# Designing a minibinder against ribosomal protein bS6

The target is the bacterial small ribosomal subunit protein bS6: MLLARTRGKFHRKEDTSMRTYELTIIVGPNVDEDGVNQVVENLTNFVQANNGEVASTDMWGRRTLAYPINKHREGTYVLFNLNLDPGVLVELERNLKLSERIIRYLLLVKEDS

The starting binder is a 71-residue minibinder: QFDFDDPAEVRKAFAELVKKFEGYTKQEFYNALKEEYPDVFSERQIRNFAIAYTDYLGNGGDLSKVDMYQQ

This is the structural model for those sequences.
């Protein structure tokens, strides 16, 4: 817990409340099951390193893309429910965009529950 | 819930949705689909449309360059 390090950044205290997000990723078709598991593990480690939590991970499996535009005719869908500080989202999306194995992602705020 | 198995019908439906919700962010588009079409599209289909919409926004509005994800 680094209260002293973050307090001079914007304002005070604590509005460090976590929010719930749904993240869908599509992993490229040339990535095998072990590679998909690695992608999931890397994402989980990132979330945990930022004091968040992966509340659930649902492996929806391979699905056919409607219209392949390069060579992506299918991909592996993984759905995450994340509890994460909204301030981390910029870095999360940056990591998703830089990942060579993730061909698409959809990050949504989960409406309250 | 309705799943569309015909790629041409899915693309046509997407084009109509994009036109209807012109100017929406991806979050607004997703929310609108859930709210206005709760029993027409499955949750998976709505996510697929939202992913396609994000691609559409990112490519400058060119539908021919959008991957449509379906079952």

The site spans target strands and neighbouring loops. The strands offer hydrophobic Leu106 and Leu108, aromatic Trp60 and Tyr77, and charged Glu22, Arg63 and Arg104, while a loop adds Ala66, Tyr67 and Ile69. The binder meets them mainly with helices 2 and 3 and its tail loop.

All structures and binding outcomes here are computed; none is measured. Each trial edits the working design, the best binder so far.

## Lysine 26 to alanine

Does lysine 26 to alanine give a stronger or weaker predicted binder? Neither: it is about on par with the start. Lys26, in helix 2, only grazes target Leu106 and Leu107, so there may be little to lose at this stage, though the variant cannot be placed reliably. Lysine stays.

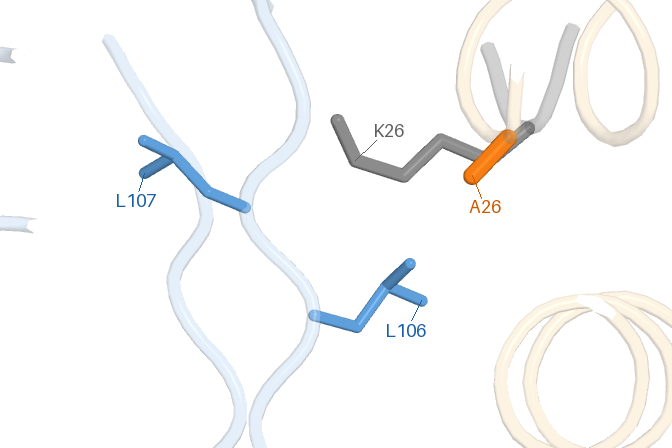
Lysine 26 to alanine beside target Leu106 and Leu107, with the old side chain gray, the new one orange and target residues blue. Here and below, any dashes link polar atoms that lie close in one sampled model; some don't hold up in repeat predictions, and the text doesn't count them.

## Glutamine 70 to glutamate

Is predicted binding enhanced by glutamine 70 to glutamate? No, it is essentially unaltered. In the binder's tail, Gln70 has no lasting contact with the target. Glutamate rests against target Ala66, but a methyl group offers its charge no partner, which may be why nothing is gained. The edit is dropped.

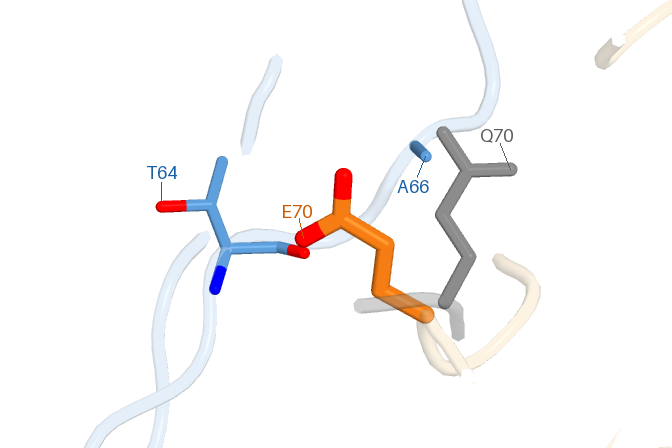
Glutamine 70 to glutamate, with target Thr64 and Ala66.

## Tyrosine 30 to isoleucine

Is tyrosine 30 to isoleucine an improvement? No, it is a predicted step backward. Tyr30, in helix 2, lies against target Leu108. A shorter, branched side chain may fail to replace the ring's broad surface, although the variant's binding geometry is uncertain.

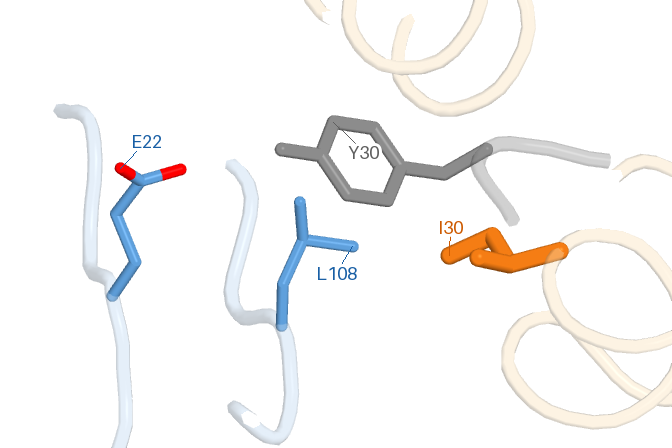
Tyrosine 30 to isoleucine, with target Glu22 and Leu108.

## Lysine 26 to phenylalanine

Should we expect stronger or weaker binding from lysine 26 to phenylalanine? Weaker. A rigid ring may fit poorly where flexible lysine skims target Leu106 and Leu107, but no dependable model of the complex shows this.

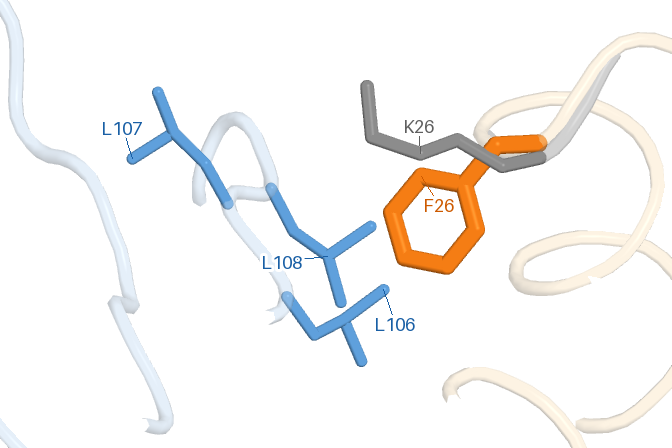
Lysine 26 to phenylalanine, laid onto the earlier design's pose, with target Leu106, Leu107 and Leu108.

## Tyrosine 30 to valine

Does tyrosine 30 to valine enhance modelled binding? No, it diminishes it. Valine is smaller still than isoleucine and presumably cannot cover target Leu108 as tyrosine does, though its placement is also unresolved. The starting binder remains the working design.

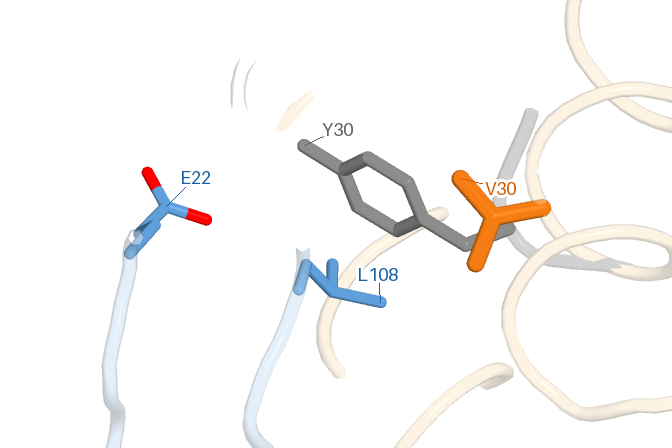
Tyrosine 30 to valine, with target Glu22 and Leu108.

## Asparagine 48 to alanine

Does asparagine 48 to alanine improve on the working design? Yes, the predicted improvement is large. Asn48, in helix 3, hydrogen-bonds to target Tyr77. Ala48 instead sits against target Tyr67 and makes a backbone hydrogen bond with it.

The binder shifts, too. Its Lys26 gains a hydrogen bond to the backbone of target Leu107, its Arg47 gains one to target Thr24, and its Arg44 meets target Tyr77, while its Tyr69 leaves target Leu65 and Arg104. Small, helix-favoring alanine plausibly lets the whole helix settle better. The edit is carried forward.

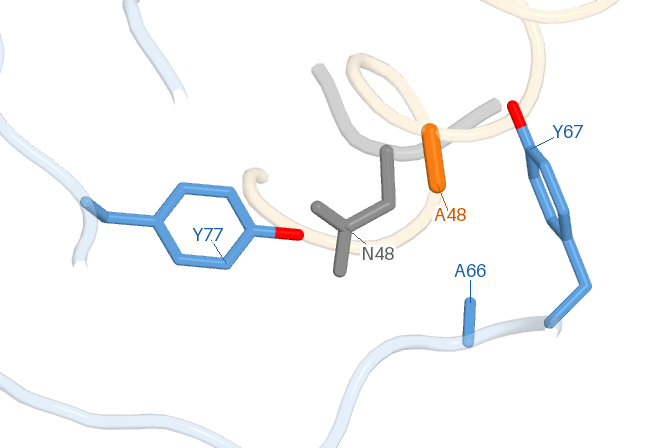
Asparagine 48 to alanine, with target Ala66, Tyr67 and Tyr77.

## Arginine 44 to phenylalanine

Is the binder predicted to be stronger or weaker with arginine 44 to phenylalanine? Stronger. Arg44, in helix 3, touches target Trp60 and Tyr77 but brings its positive charge close to target Arg63. Phenylalanine keeps both aromatic neighbours and also nestles against target Arg63, Leu65 and Ala66. Relief of repulsion and broader packing probably both help. Phe44 joins the working design.

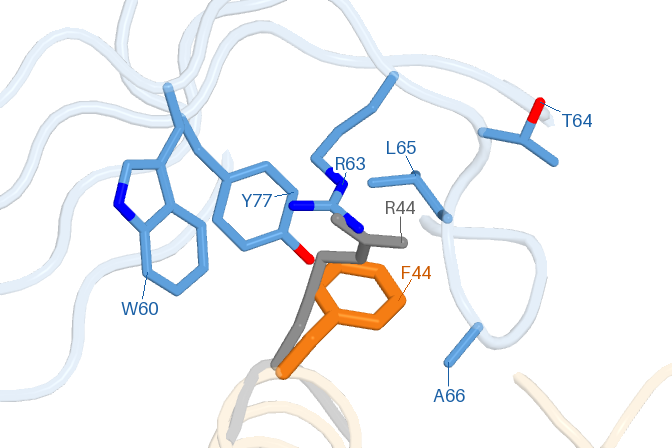
Arginine 44 to phenylalanine among target Trp60, Arg63, Leu65, Ala66 and Tyr77.

## Tyrosine 30 to leucine

Is computed binding enhanced by tyrosine 30 to leucine? No, it is greatly diminished. Leucine still reaches target Leu108, while binder Arg47 loses its hydrogen bond to target Thr24. These contacts hardly explain so large a drop, but with isoleucine and valine also losing, tyrosine's ring or hydroxyl seems to matter.

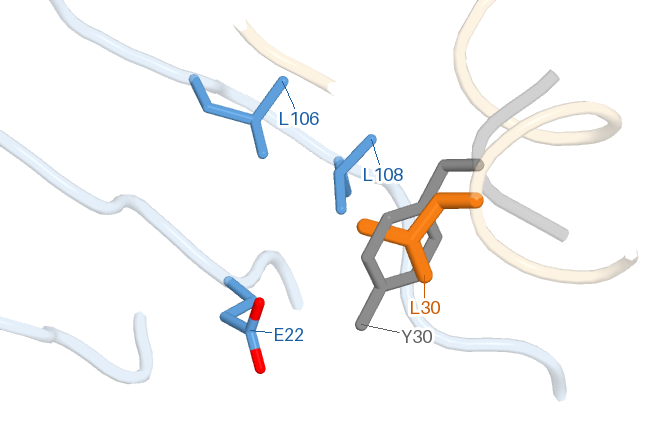
Tyrosine 30 to leucine, with target Glu22, Leu106 and Leu108.

## Glutamine 27 to isoleucine and arginine 47 to histidine

Are glutamine 27 to isoleucine and arginine 47 to histidine an improvement together? No, they are a long predicted step backward. In helix 2, Ile27 retains contact with target Leu108 but loses glutamine's packing against target Val109 and the hydrogen bond to its backbone. In helix 3, His47 hydrogen-bonds to target Glu22 and Thr24, but arginine's salt bridge to that glutamate and contact with target Leu106 disappear. Binder His47 and Glu43 now touch target Trp60, apparently too little compensation. Either edit could be responsible.

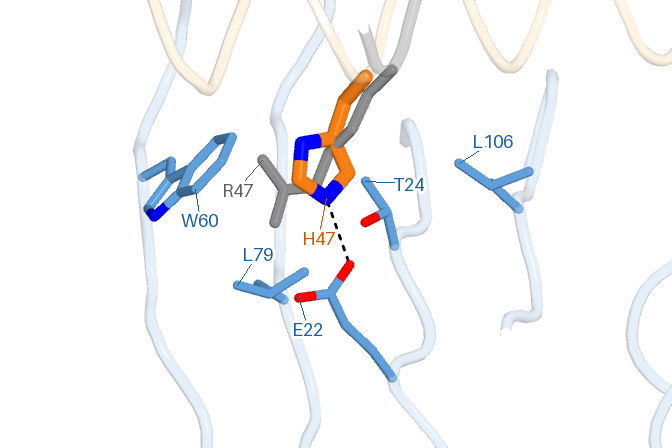
Arginine 47 to histidine, with target Glu22, Thr24, Trp60 and Leu106.

## Valine 10 to phenylalanine and lysine 26 to aspartate

Do valine 10 to phenylalanine and lysine 26 to aspartate strengthen or weaken predicted binding? They weaken it. In helix 1, Phe10 leans on target Ala66 and Tyr67, where valine only brushes the former. Asp26, however, gives up lysine's contact with target Leu106 and its bond to the Leu107 backbone, which a carboxylate cannot donate. Binder Ala48 also loses its bond to target Tyr67, and binder Asp67 leaves target Ile69. The two edits' effects cannot be separated.

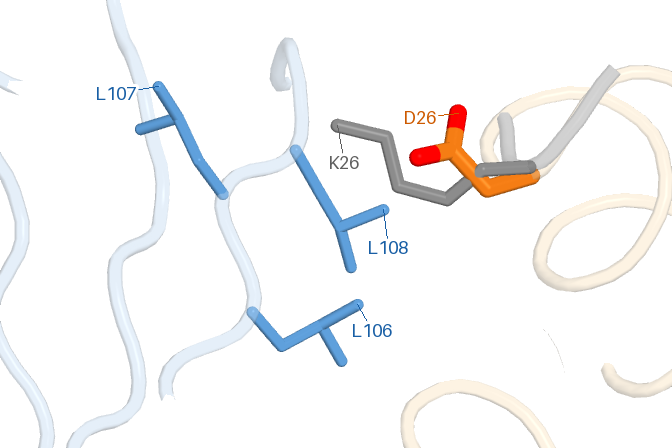
Lysine 26 to aspartate, with target Leu106, Leu107 and Leu108.

## Aspartate 55 to glutamine

Is modelled binding enhanced by aspartate 55 to glutamine? No, it is sharply diminished. Asp55, in helix 3, forms a salt bridge with target Arg104, which neutral glutamine scarcely reaches. A backbone hydrogen bond between binder Ala52 and target Tyr67 also goes. In this working design, nothing appears to offset those losses.

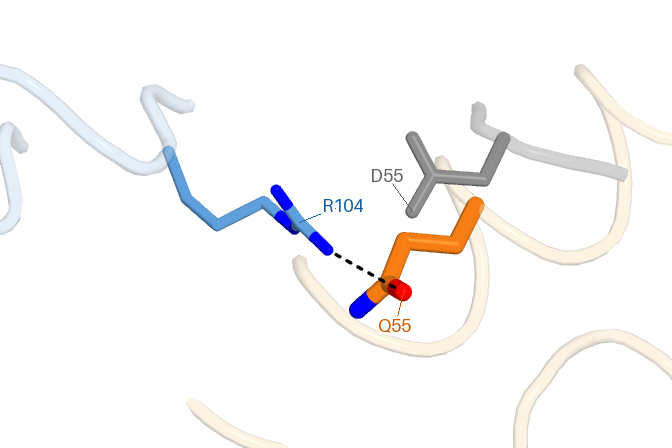
Aspartate 55 to glutamine, with target Arg104.

## Aspartate 67 to tyrosine and methionine 68 to tryptophan

Do aspartate 67 to tyrosine and methionine 68 to tryptophan improve the binder? No, the prediction is a step backward. In the tail, Asp67 touches target Tyr67 and Ile69 and forms a salt bridge with target Arg104; its replacement holds no stable contact. Trp68 merely keeps methionine's partner, target Tyr67. The binder shifts, its Arg47 leaving target Thr24 and its Ala52 losing the bond to target Tyr67. Lost charge pairing or added bulk could be the cause.

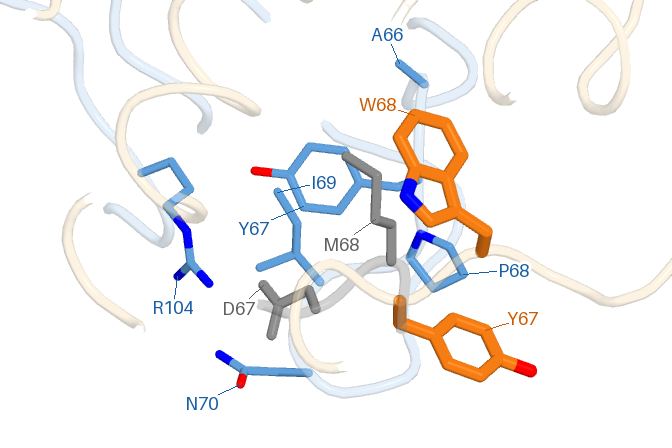
Aspartate 67 to tyrosine and methionine 68 to tryptophan, with target Tyr67, Ile69 and Arg104.

## Glutamate 43 to lysine

Does glutamate 43 to lysine make a stronger or weaker predicted binder? Neither, it is about level. Neither side chain engages the target steadily from this helix 3 position, which may explain the tolerance. Binder Arg47 loses touch with target Thr24 at no evident cost. The working design is unchanged.

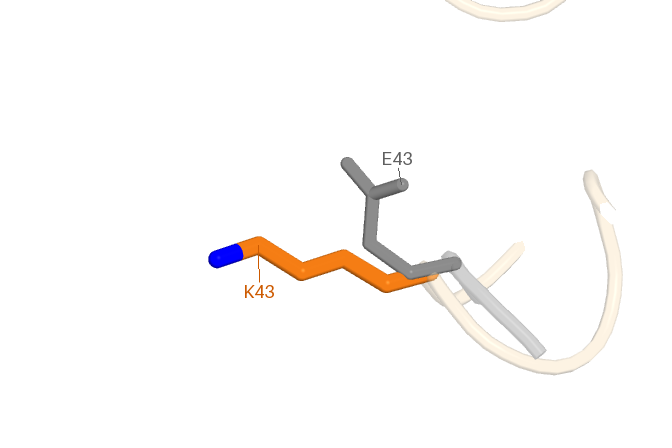
Glutamate 43 to lysine, with no target residue close enough to draw.

## Lysine 26 to glutamate and phenylalanine 44 to threonine

Is binding expected to be enhanced by lysine 26 to glutamate with phenylalanine 44 to threonine? No, it is much diminished. Glu26 loses lysine's hold on target Leu106 and Leu107 and only skims Leu108. Thr44 hardly reaches target Trp60, Arg63 and Tyr77, which phenylalanine covers. Two patches loosen at once, and both may contribute.

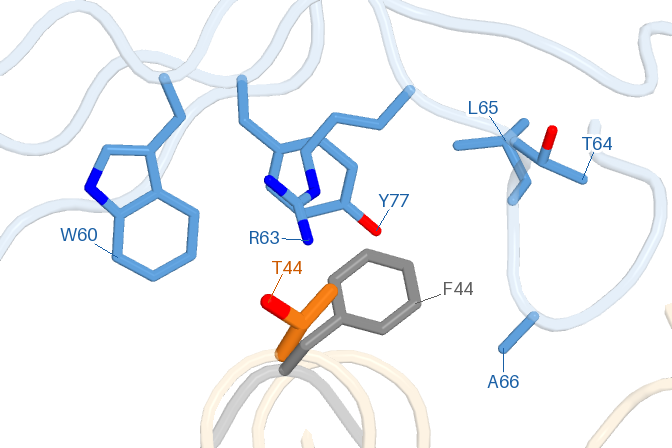
Phenylalanine 44 to threonine, with target Trp60, Arg63 and Tyr77.

## Glutamate 22 to asparagine

Is changing the binder's glutamate 22 to asparagine an improvement? No, it is predicted to be on par. This loop position makes no persistent target contact with either residue. The bond from binder Arg47 to target Thr24 again vanishes harmlessly, suggesting it is dispensable. The edit is not kept.

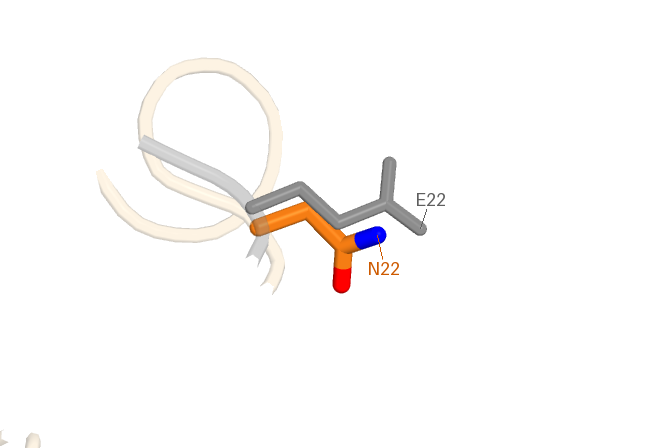
Binder glutamate 22 to asparagine, with no target residue near enough to show.

## Glutamate 43 to lysine and aspartate 55 to glutamine

Is predicted binding stronger or weaker with both glutamate 43 to lysine and aspartate 55 to glutamine? Stronger. Lys43 now lies against target Trp60, a contact that glutamate lacks here, and aromatic rings suit lysine's long chain and positive charge. Gln55 still forfeits the salt bridge to target Arg104, and binder Ala52 again loses its bond to target Tyr67.

Alone, the first edit is neutral and the second very harmful, so the gain belongs to the pair. The contacts do not fully explain why. Both are carried forward.

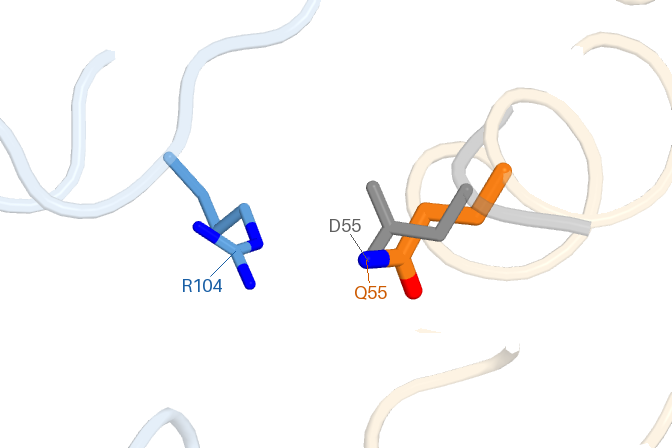
Aspartate 55 to glutamine in the paired trial, with target Arg104.

## Phenylalanine 44 to serine

Does phenylalanine 44 to serine enhance computed binding? No, it diminishes it severely. Small, polar serine probably cannot replace the ring's packing against target Trp60, Arg63 and Tyr77, though the variant has no trustworthy modelled position. Phe44 stays.

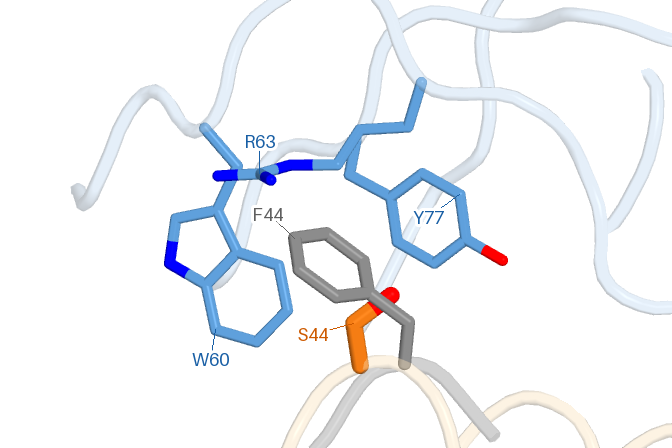
Phenylalanine 44 to serine, with target Trp60, Arg63 and Tyr77.

## Lysine 26 to threonine and threonine 54 to valine

Are lysine 26 to threonine and threonine 54 to valine an improvement? No, they are a large predicted setback. Thr26 loses the bond to the backbone of target Leu107, while position 54, in helix 3, just brushes target Leu106 either way. The binder moves, costing its Arg47 the bond to target Thr24 and its Ala48 the packing against target Tyr67. Losing lysine's reach is a plausible cause, but neither edit is tested alone.

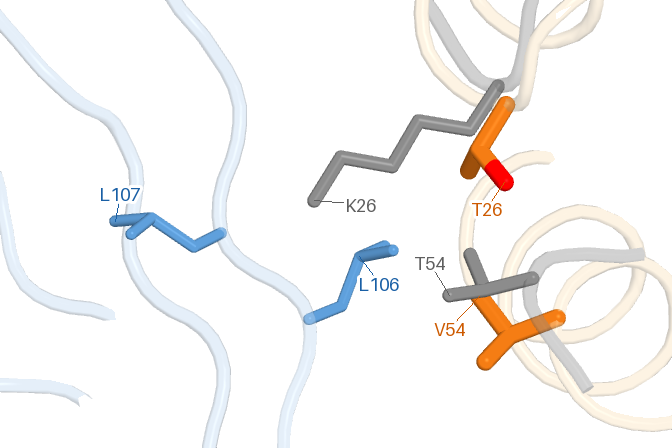
Lysine 26 to threonine and threonine 54 to valine, with target Leu106 and Leu107.

## What this target wants

The best design carries asparagine 48 to alanine, arginine 44 to phenylalanine, glutamate 43 to lysine and aspartate 55 to glutamine, and is predicted to bind far better than the start.

Its sequence is: QFDFDDPAEVRKAFAELVKKFEGYTKQEFYNALKEEYPDVFSKFQIRAFAIAYTQYLGNGGDLSKVDMYQQ

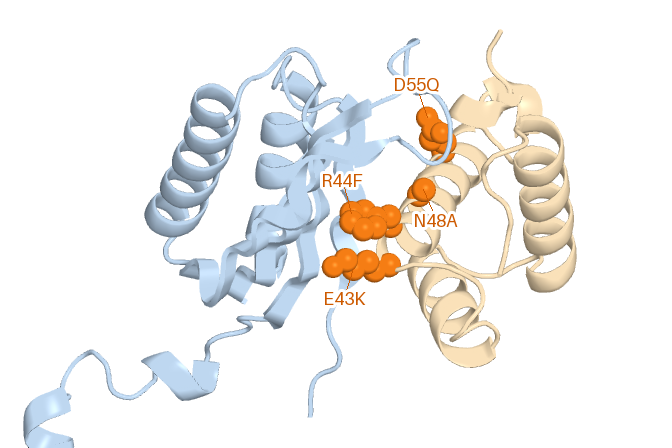
The final complex, with the target pale blue, the binder pale orange and the side chains that differ from the start as orange spheres.

On binder helix 3, the predictions favor a small residue at 48 against target Tyr67 and an uncharged aromatic ring at 44 among target Trp60, Arg63 and Tyr77. Binder Arg47 pairs with target Glu22, and its nonpolar neighbours Ala50 and Ile51 cover target Leu106. Binder Lys43 and Gln55 are favored only together.

On helix 2, they favor tyrosine at 30 against target Leu108, and appear to prefer long hydrogen-bonding side chains, Lys26 and Gln27, that reach the target backbone at Leu107 and Val109. In the tail, Asp67 pairs with target Arg104. Support for Gln27, Arg47 and Asp67, and much of that for Lys26, comes from paired edits and is less certain.

The predictions argue against aliphatic replacements at 30, arginine or small polar residues at 44, glutamine at 55 on its own, and bulky aromatics at 67 and 68 together.